# A Helical Minibinder Against a Synechococcus DUF2488 Protein

The starting design is an 86-residue minibinder that lays its second and third helices against a DUF2488 family protein from an unclassified Synechococcus. All structures and binding outcomes described here are computed predictions, not measurements.

Target sequence: MDTYYFVAASERFLTEEEPLEEVLRERARDYSEKGKTIDFWLVRQPRFLDCDELTDQTKAVPRPAAAVISTDSTFIDFMKLRLEYVLKGSFNAPSAAVPDPLASNQTT

Starting binder sequence: QSPREKFAEAAIEFFANILEEAESAPDPDLDVLRIAIDVLDRILYRLYLPPDDDDDDDKVSEETIERLWALYHRFKALYRRAARQQ

The two are predicted to dock like this:
């Protein structure tokens, strides 16, 4: 069981209006150069947002949603400062409420 | 004064001058604003998320980081406003 940190917003905001591809690609390249295991992910329609334990926090986030998830809290703090108007939070996984922290409701 | 602190202060001065000119213009150049946003984004990433090694000699103060964030968001606000008028 680990703690996962996230920022969440509508999928449109995170993938079209504030596209994060360059930031994530640059960070992945830096991790590769240092031999580090990836600990950050962009997940479309993440299932964890709808778990009962988080629903009060996350119901204001428009659906379909997306999240940037990481076990590195400093990276998520950077993302919150950069984006300003996103929901920042955390959860523990795997758990009965969240068996897979990266699971998506996105079909095909 | 650390090399990263010197770099950050020079960047602040450079971008503050660009922002002042753009804020005074009736029709600022969207390409200039986009480049400024992109460059500041990369600077902030490198300074806010420093390498894993603990290099106290090359840290940038919280005050200087906050000044860079303020410039970044002022450029973004100006960009959004100018882009709506096209």
């Amino acid at each position: 069981m680990d703690t996962y940190y996230f920022v969440a917003a509508s999928e449109r905001f995170l993938t079209e209006e504030e596209p994060l591809e360059e930031v994530l690609r640059e960070r992945a390249r830096d991790y590769s150069e240092k031999g580090k295991t990836i600990d950050f992910w962009l997940v479309r329609q993440p299932r964890f947002l709808d778990c009962d334990e988080l629903t009060d926090q996350t119901k204001a986030v428009p659906r379909p949603a997306a999240a940037v998830i990481s076990t590195d809290s400093t990276f998520i703090d950077f993302m919150k400062l950069r984006l300003e108007y996103v929901l920042k939070g955390s959860f523990n996984a795997p758990s009965a409420a969240v068996p897979d922290p990266l699971a998506s409701n996105q079909t095909t | 004064q650390s090399p990263r602190e010197k770099f950050a202060e020079a960047a602040i001065e450079f971008f503050a001058n660009i922002l002042e000119e753009a804020e005074s213009a009736p029709d600022p150049d969207l390409d200039v604003l986009r480049i400024a946003i992109d460059v500041l984004d990369r600077i902030l990433y490198r300074l806010y998320l420093p390498p894993d090694d603990d290099d106290d000699d090359d840290k940038v103060s919280e005050e200087t980081i906050e000044r860079l964030w303020a410039l970044y968001h002022r450029f973004k606000a100006l960009y959004r406003r100018a882009a709506r008028q096209q």

The binder's Tyr45, Tyr48, Leu49 and Trp69 cover a largely nonpolar, helical patch that includes target Val23, Phe75, Phe78 and Leu81. Beside it, binder Asp41, Tyr72, His73 and Lys76 gather around target Arg82. Each variant is made from the incumbent, the best design so far, and compared with it. Edited residues always belong to the binder.

## The acidic contacts and the nonpolar patch

D41L/D52S replaces Asp41 of helix 2 and Asp52 of the following loop, which form salt bridges with target Arg82 and Lys36, respectively. According to the structural model, the pair greatly decreases binding. The binder can no longer be placed reliably, so its new contacts are unknown. Lost charge pairing is a plausible cause, although neither edit is tested alone.

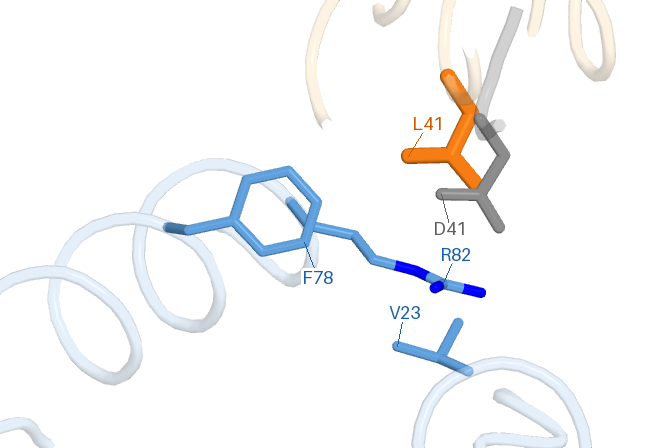
D41L beside target Val23, Phe78 and Arg82, with the old side chain in gray, the new one in orange and target residues in blue. Only one of the repeated predictions is pictured each time, with dashes for its possible hydrogen bonds; the text goes by what most predictions agree on, which may be fewer bonds.

D41S/L49A alters the same partner of target Arg82 together with Leu49, a loop residue resting on target Thr74, Phe75 and Phe78. When introduced into this binder, the edits severely impair predicted binding. Ser41 hydrogen-bonds to Arg82 but offers no charge, and Ala49 only grazes Thr74. The weaker polar contact and the uncovered aromatic rings may both contribute.

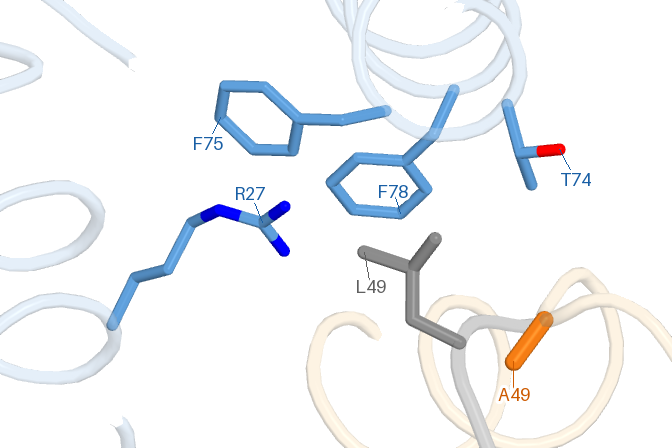
L49A with target Arg27, Thr74, Phe75 and Phe78.

W69F/A83K changes helix 3, where Trp69 lies against target Phe78, Leu81 and Arg82 and Ala83 has no lasting contact. The combination is predicted to be favorable for binding and becomes the incumbent. Phe69 keeps the same partners, while Lys83 stays off the target. The smaller ring may fit more comfortably, or lysine may suit the helix's C-terminal end, but the contacts do not decide between them.

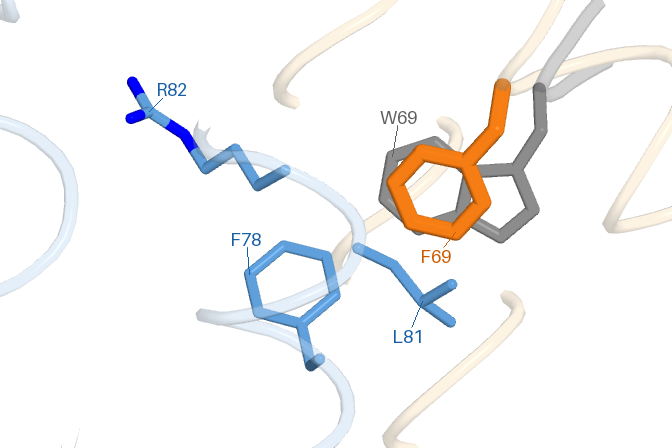
W69F with target Phe78, Leu81 and Arg82.

L44Y/F69V enlarges Leu44, which only brushes target Phe78, and shrinks Phe69 where it meets target Phe78, Leu81 and Arg82. Should these edits be adopted, the target is expected to be held far more weakly. Tyr44 reaches Phe78 and Arg82 and hydrogen-bonds to the Phe78 backbone, but Val69 retains only Leu81, and binder Lys76 loses its bond to the Arg82 backbone. A ring on helix 2 apparently cannot stand in for one on helix 3.

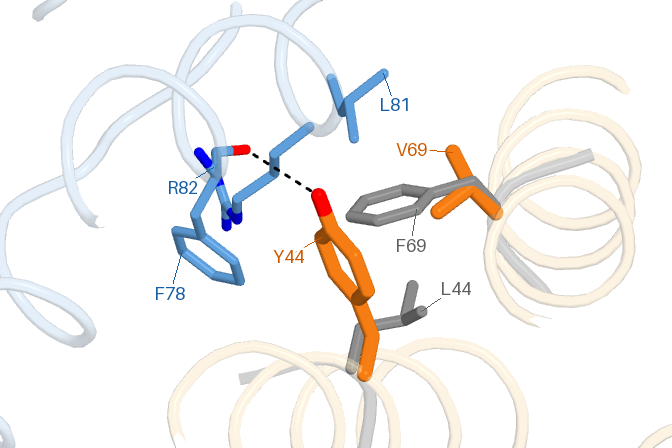
L44Y/F69V with target Phe78, Leu81 and Arg82.

## Helices 1 and 2 outside the contact face

A10R/F14R puts arginines in place of Ala10 and Phe14 on helix 1, neither of which engages the target. Once they are in the sequence, computed affinity is essentially unchanged, and the incumbent stays. The new charges find no steady target partner, which probably explains the indifference.

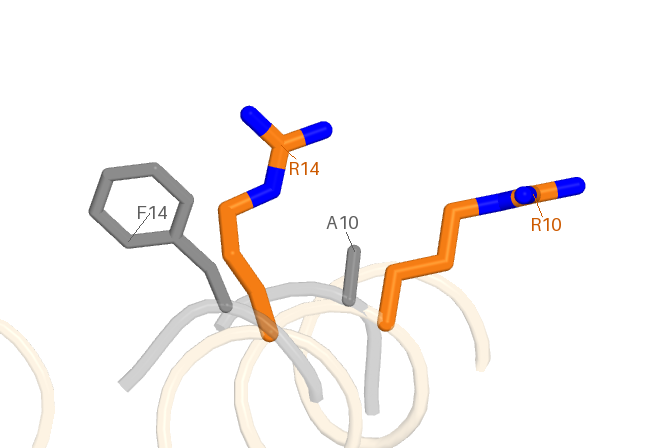
A10R/F14R, with no target residue near enough to draw.

R34K/A36Y changes helix 2 at Arg34 and Ala36, also without stable target contacts. According to the model, it leaves binding about the same, and it is not kept. Neither the lysine nor the much larger tyrosine settles on the target, so the added bulk seems to go unused.

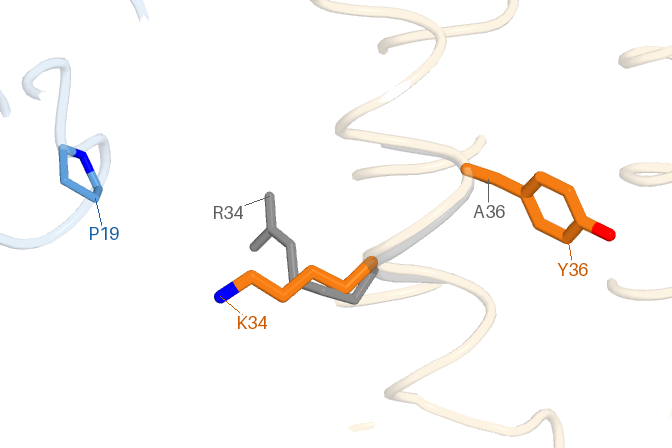
R34K/A36Y with target Pro19.

## The loop at Leu49 and the residues around target Arg82

L49M/H73E replaces Leu49, seated on target Thr74, Phe75 and Phe78, and His73, which hydrogen-bonds to the backbone of target Leu81 and lies against Arg82 and Glu84. In this binder, the edits sharply impair predicted binding. The binder shifts, and neither new residue holds a contact. Binder Tyr45 also leaves target Val23 and Arg27, and binder Phe69 leaves Arg82. Repulsion between Glu73 and target Glu84 could be responsible, as could a poorer fit of the flexible methionine.

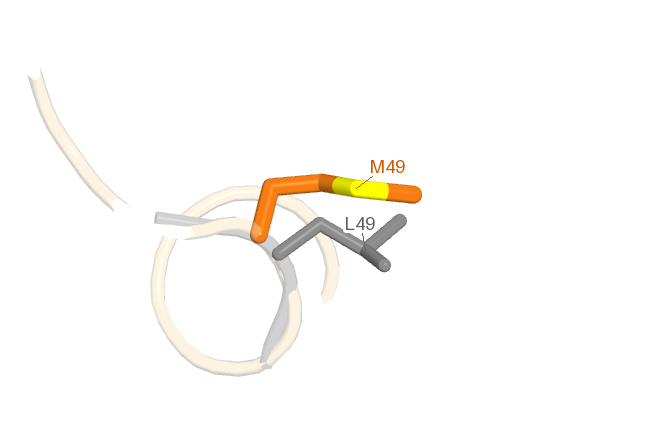
L49M, with the old binder laid onto the new pose and no target residue near enough to draw.

L49V/K76H shortens the same leucine and replaces Lys76, which pairs with target Glu18 and hydrogen-bonds to the backbone of target Arg82. The combination is strongly unfavorable for modelled binding. No dependable arrangement of the complex emerges, so any explanation rests on chemistry: valine has less reach than leucine, and histidine is shorter than lysine and mostly uncharged.

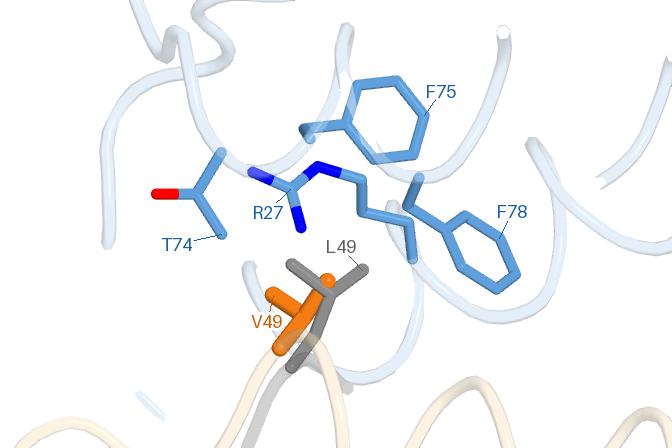
L49V with target Arg27, Thr74, Phe75 and Phe78.

D41N/L49I changes the aspartate paired with target Arg82 to its amide, and the leucine on target Thr74, Phe75 and Phe78 to its isomer. Should it be adopted, the target is predicted to be held more weakly. Asn41 lies against Arg82 and hydrogen-bonds to it, while Ile49 keeps the phenylalanines but loses Thr74. Binder Tyr45 trades target Val23 for Phe75. With size nearly preserved, the loss points to charge at position 41, branching at position 49, or both.

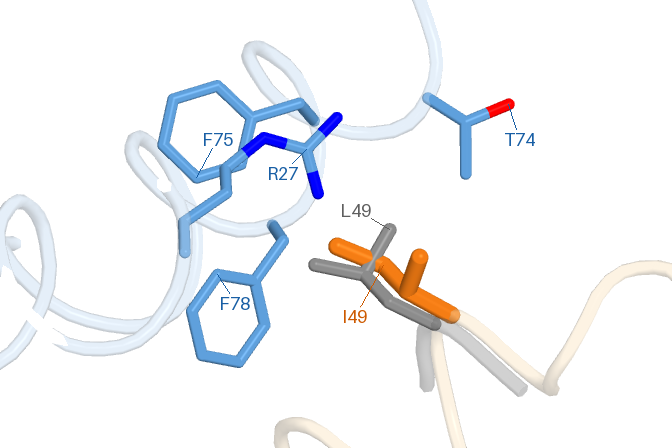
L49I with target Arg27, Thr74, Phe75 and Phe78.

## The scaffold and the borders of the patch

D29P/I65M alters Asp29, in the loop before helix 2, and Ile65 in helix 3, neither in steady contact with the target. Once these edits are in the sequence, predicted affinity is higher, and the variant becomes the incumbent. Pro29 and Met65 do not engage the target either, so contacts cannot explain the gain. Proline may stiffen the loop, or methionine may adjust packing within the binder.

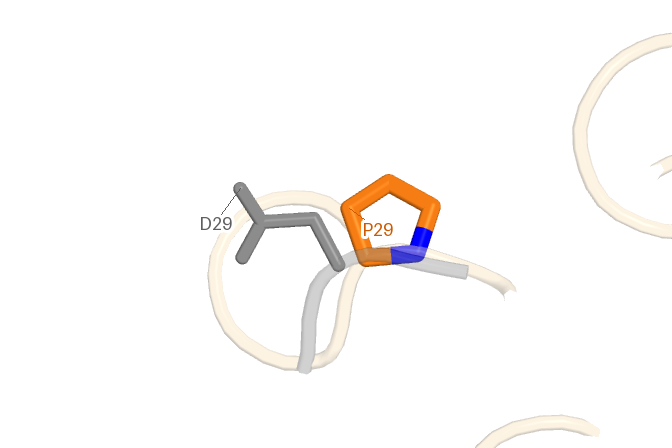
D29P, with no target residue near enough to draw.

L44F/Y72I adds a ring where Leu44 skims target Phe78 and removes one where Tyr72 leans on target Arg82. According to the structural model, this greatly decreases binding, and the binder's placement becomes uncertain. Both variants with an aromatic residue at position 44 fare badly, which suggests crowding, but each also removes a ring from helix 3.

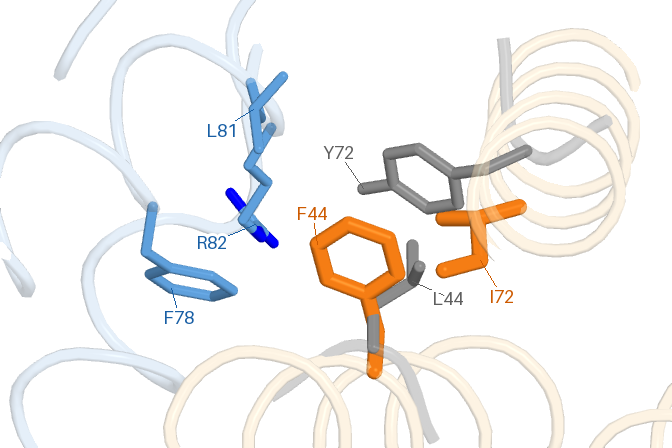
L44F/Y72I with target Phe78, Leu81 and Arg82.

T64S/A70S places serines at Thr64 and Ala70, helix 3 positions with no regular target partner. Introduced into this binder, it has no appreciable effect on predicted binding and is set aside. The serines likewise stay clear of the target, and such small changes presumably leave the helix intact.

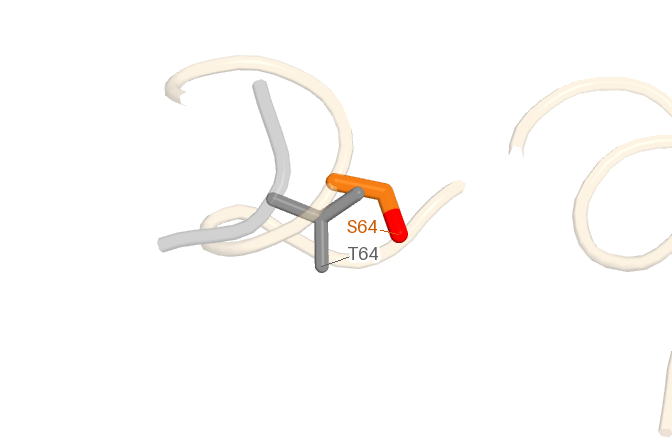
T64S, with no target residue near enough to draw.

I18L/L19V exchanges Ile18 and Leu19 of helix 1, both off the interface, for related aliphatic residues. It is about neutral for computed binding and is not carried forward. The new residues make no steady target contact, but binder Arg80 loses its salt bridge to target Glu18, hinting that this bridge is dispensable.

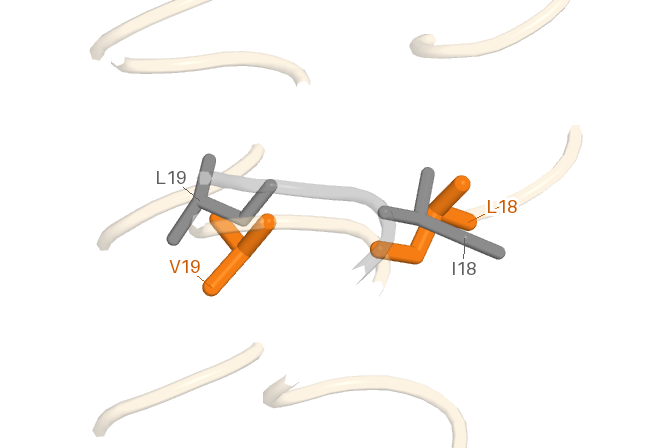
I18L/L19V, with no target residue near enough to draw.

## The polar contacts and the surfaces behind them

D41T/R42Q removes neighboring charges from helix 2, where Asp41 pairs with target Arg82 and, in the incumbent, Arg42 pairs with target Glu22. Should it be adopted, the target is expected to be held more weakly. Thr41 scarcely reaches target Val23 and Arg82, while Gln42 hydrogen-bonds to Glu22, and binder Arg80 parts from target Glu18. Binder Tyr45 gains a hydrogen bond to target Asp30, and binder Arg46 pairs with Asp30 and rests on target Glu26. These additions apparently fail to repay the lost salt bridges.

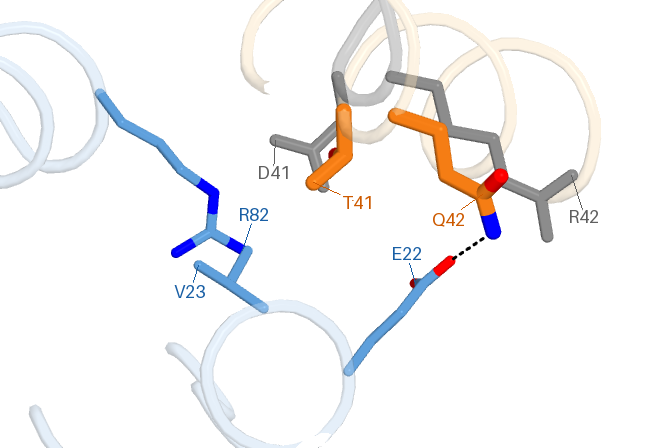
D41T/R42Q with target Glu22, Val23 and Arg82.

I18L/A25S revisits Ile18 along with Ala25 in the following loop, neither of which holds the target. With both edits in the sequence, modelled affinity is effectively unchanged, and the incumbent stands. The new residues remain uninvolved, consistent with binder position 18 accepting either isomer.

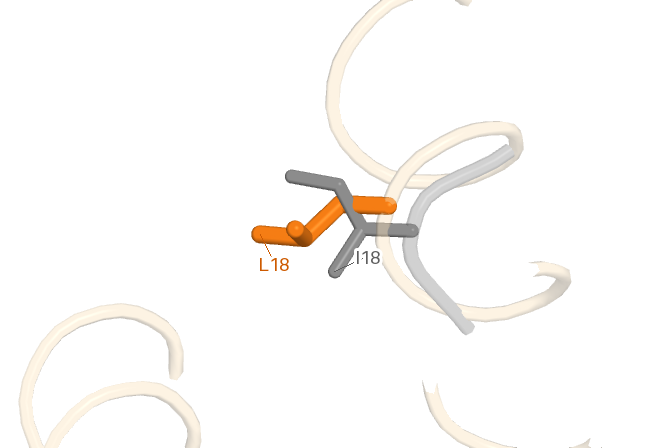
I18L, with no target residue near enough to draw.

R67A/A82R moves a positive charge along helix 3, between Arg67 and Ala82, which both lack persistent target contacts. According to the model, it leaves binding much as it was, and it is not retained. Neither replacement finds a target partner, so the location of this charge seems to matter little.

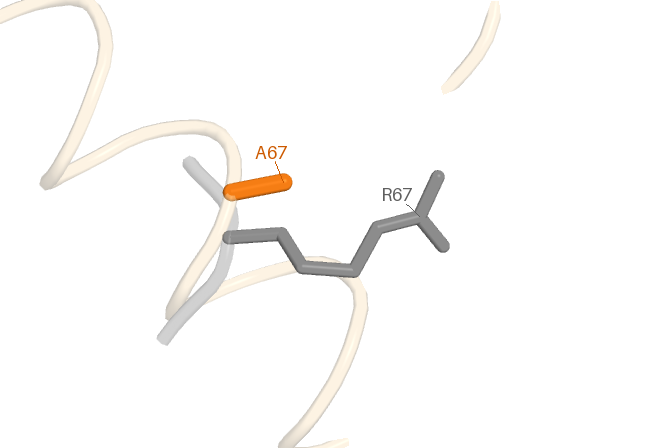
R67A, with no target residue near enough to draw.

H73L/R80S replaces His73, which bonds to the backbone of target Leu81 and touches Arg82 and Glu84, and Arg80, which pairs with target Glu18. When introduced, the edits impair predicted binding. Leu73 touches only Glu84, and Ser80 is disengaged. Binder Tyr72 gains a hydrogen bond to target Arg82, but binder Lys76 now sits close to that arginine's like charge. Leucine's side chain cannot hydrogen-bond, and the Arg80 bridge has already been lost without evident cost, so H73L is the likelier cause, though it is not isolated.

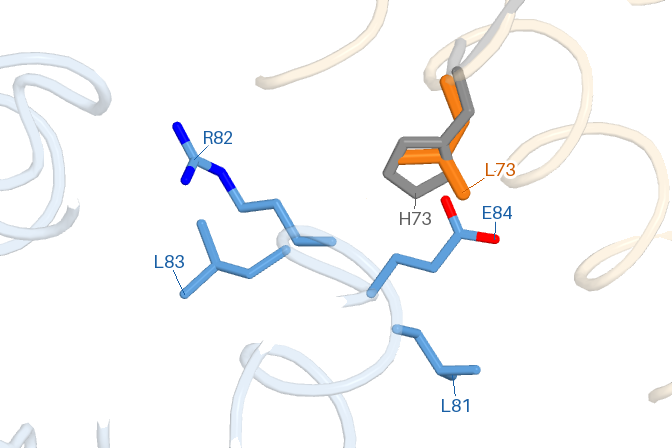
H73L with target Leu81, Arg82, Leu83 and Glu84.

N17G/L71I changes Asn17 in helix 1 and Leu71 in helix 3, both outside the contact face. The pair is roughly neutral for predicted binding and is not kept. Neither new residue engages the target, and any cost of placing glycine in a helix does not show in the outcome.

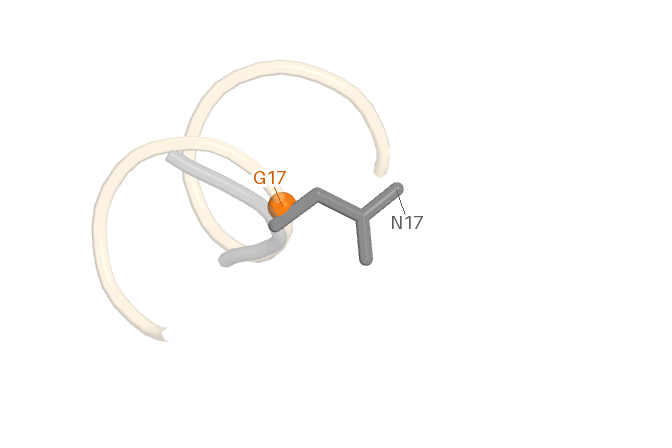
N17G, with no target residue near enough to draw.

D41S/F69Y removes the charge facing target Arg82 and adds a hydroxyl to the ring lying on target Phe78, Leu81 and Arg82. Should it be adopted, the target is predicted to be held far more weakly. Ser41 hydrogen-bonds to Arg82 and Tyr69 keeps the ring's partners, but other contacts rearrange. Binder Tyr45 switches its hydrogen bond from target Arg27 to Asp30 and, with binder Arg46, meets target Glu26. Binder Tyr48 and Leu49 lose target Leu81 and Thr74, respectively. The missing charge is a likely contributor, since both D41S variants fare badly, though the hydroxyl may also disturb the seating.

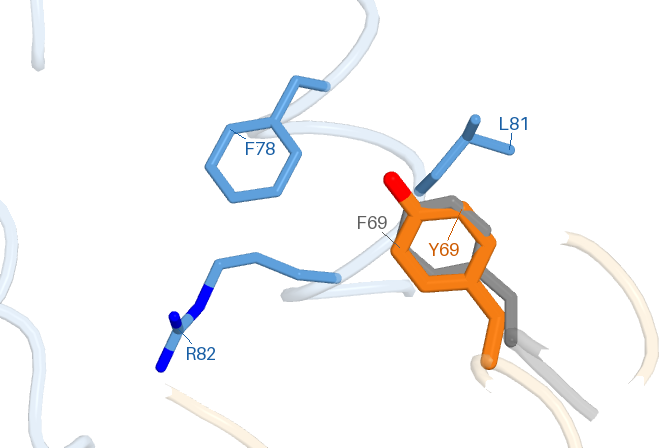
F69Y with target Phe78, Leu81 and Arg82.

## The interface as a whole

The best design carries D29P/I65M/W69F/A83K. It is predicted to bind better than the starting design, and its interface is modelled with confidence.

Final binder sequence: QSPREKFAEAAIEFFANILEEAESAPDPPLDVLRIAIDVLDRILYRLYLPPDDDDDDDKVSEETMERLFALYHRFKALYRRAKRQQ

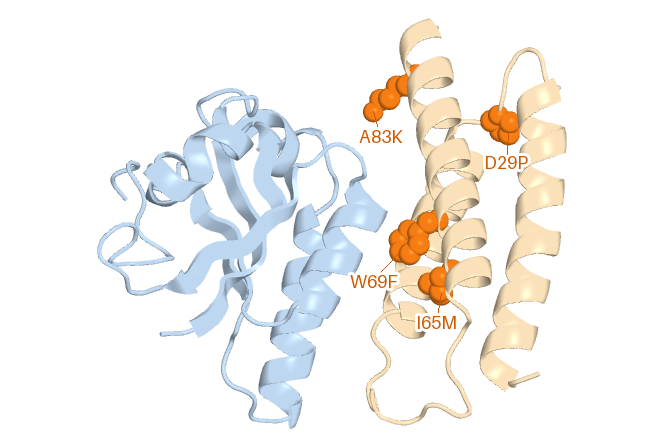
The whole final complex, with the target in pale blue, the binder in pale orange and the side chains that differ from the start as orange spheres.

The predictions favor a binder that covers the patch around target Phe78 with closely fitting nonpolar and aromatic side chains. Leucine is preferred at binder position 49, where variants carrying alanine, valine, isoleucine or methionine all lose ground. Phenylalanine is the best-supported choice at position 69, with tryptophan also workable. Binder Tyr45 and Tyr48 complete the cover, although no variant tests them.

Around target Arg82, the predictions favor complementary charges and hydrogen bonds to the backbone. On the binder, this means aspartate at position 41, whose every replacement accompanies weaker predicted binding, along with tyrosine at 72, histidine at 73 and lysine at 76. Binder Arg42 and Arg80 add pairings with target Glu22 and Glu18, the latter apparently optional.

Because the edits come in pairs, these preferences remain inferences. Positions away from the target are generally tolerant, and Pro29 with Met65 suggests that they can even help. At the interface, the predictions argue against neutralizing Asp41, reshaping Leu49, giving up the backbone hydrogen bonds made by His73 and Lys76, or trading a ring on helix 3 for one at position 44.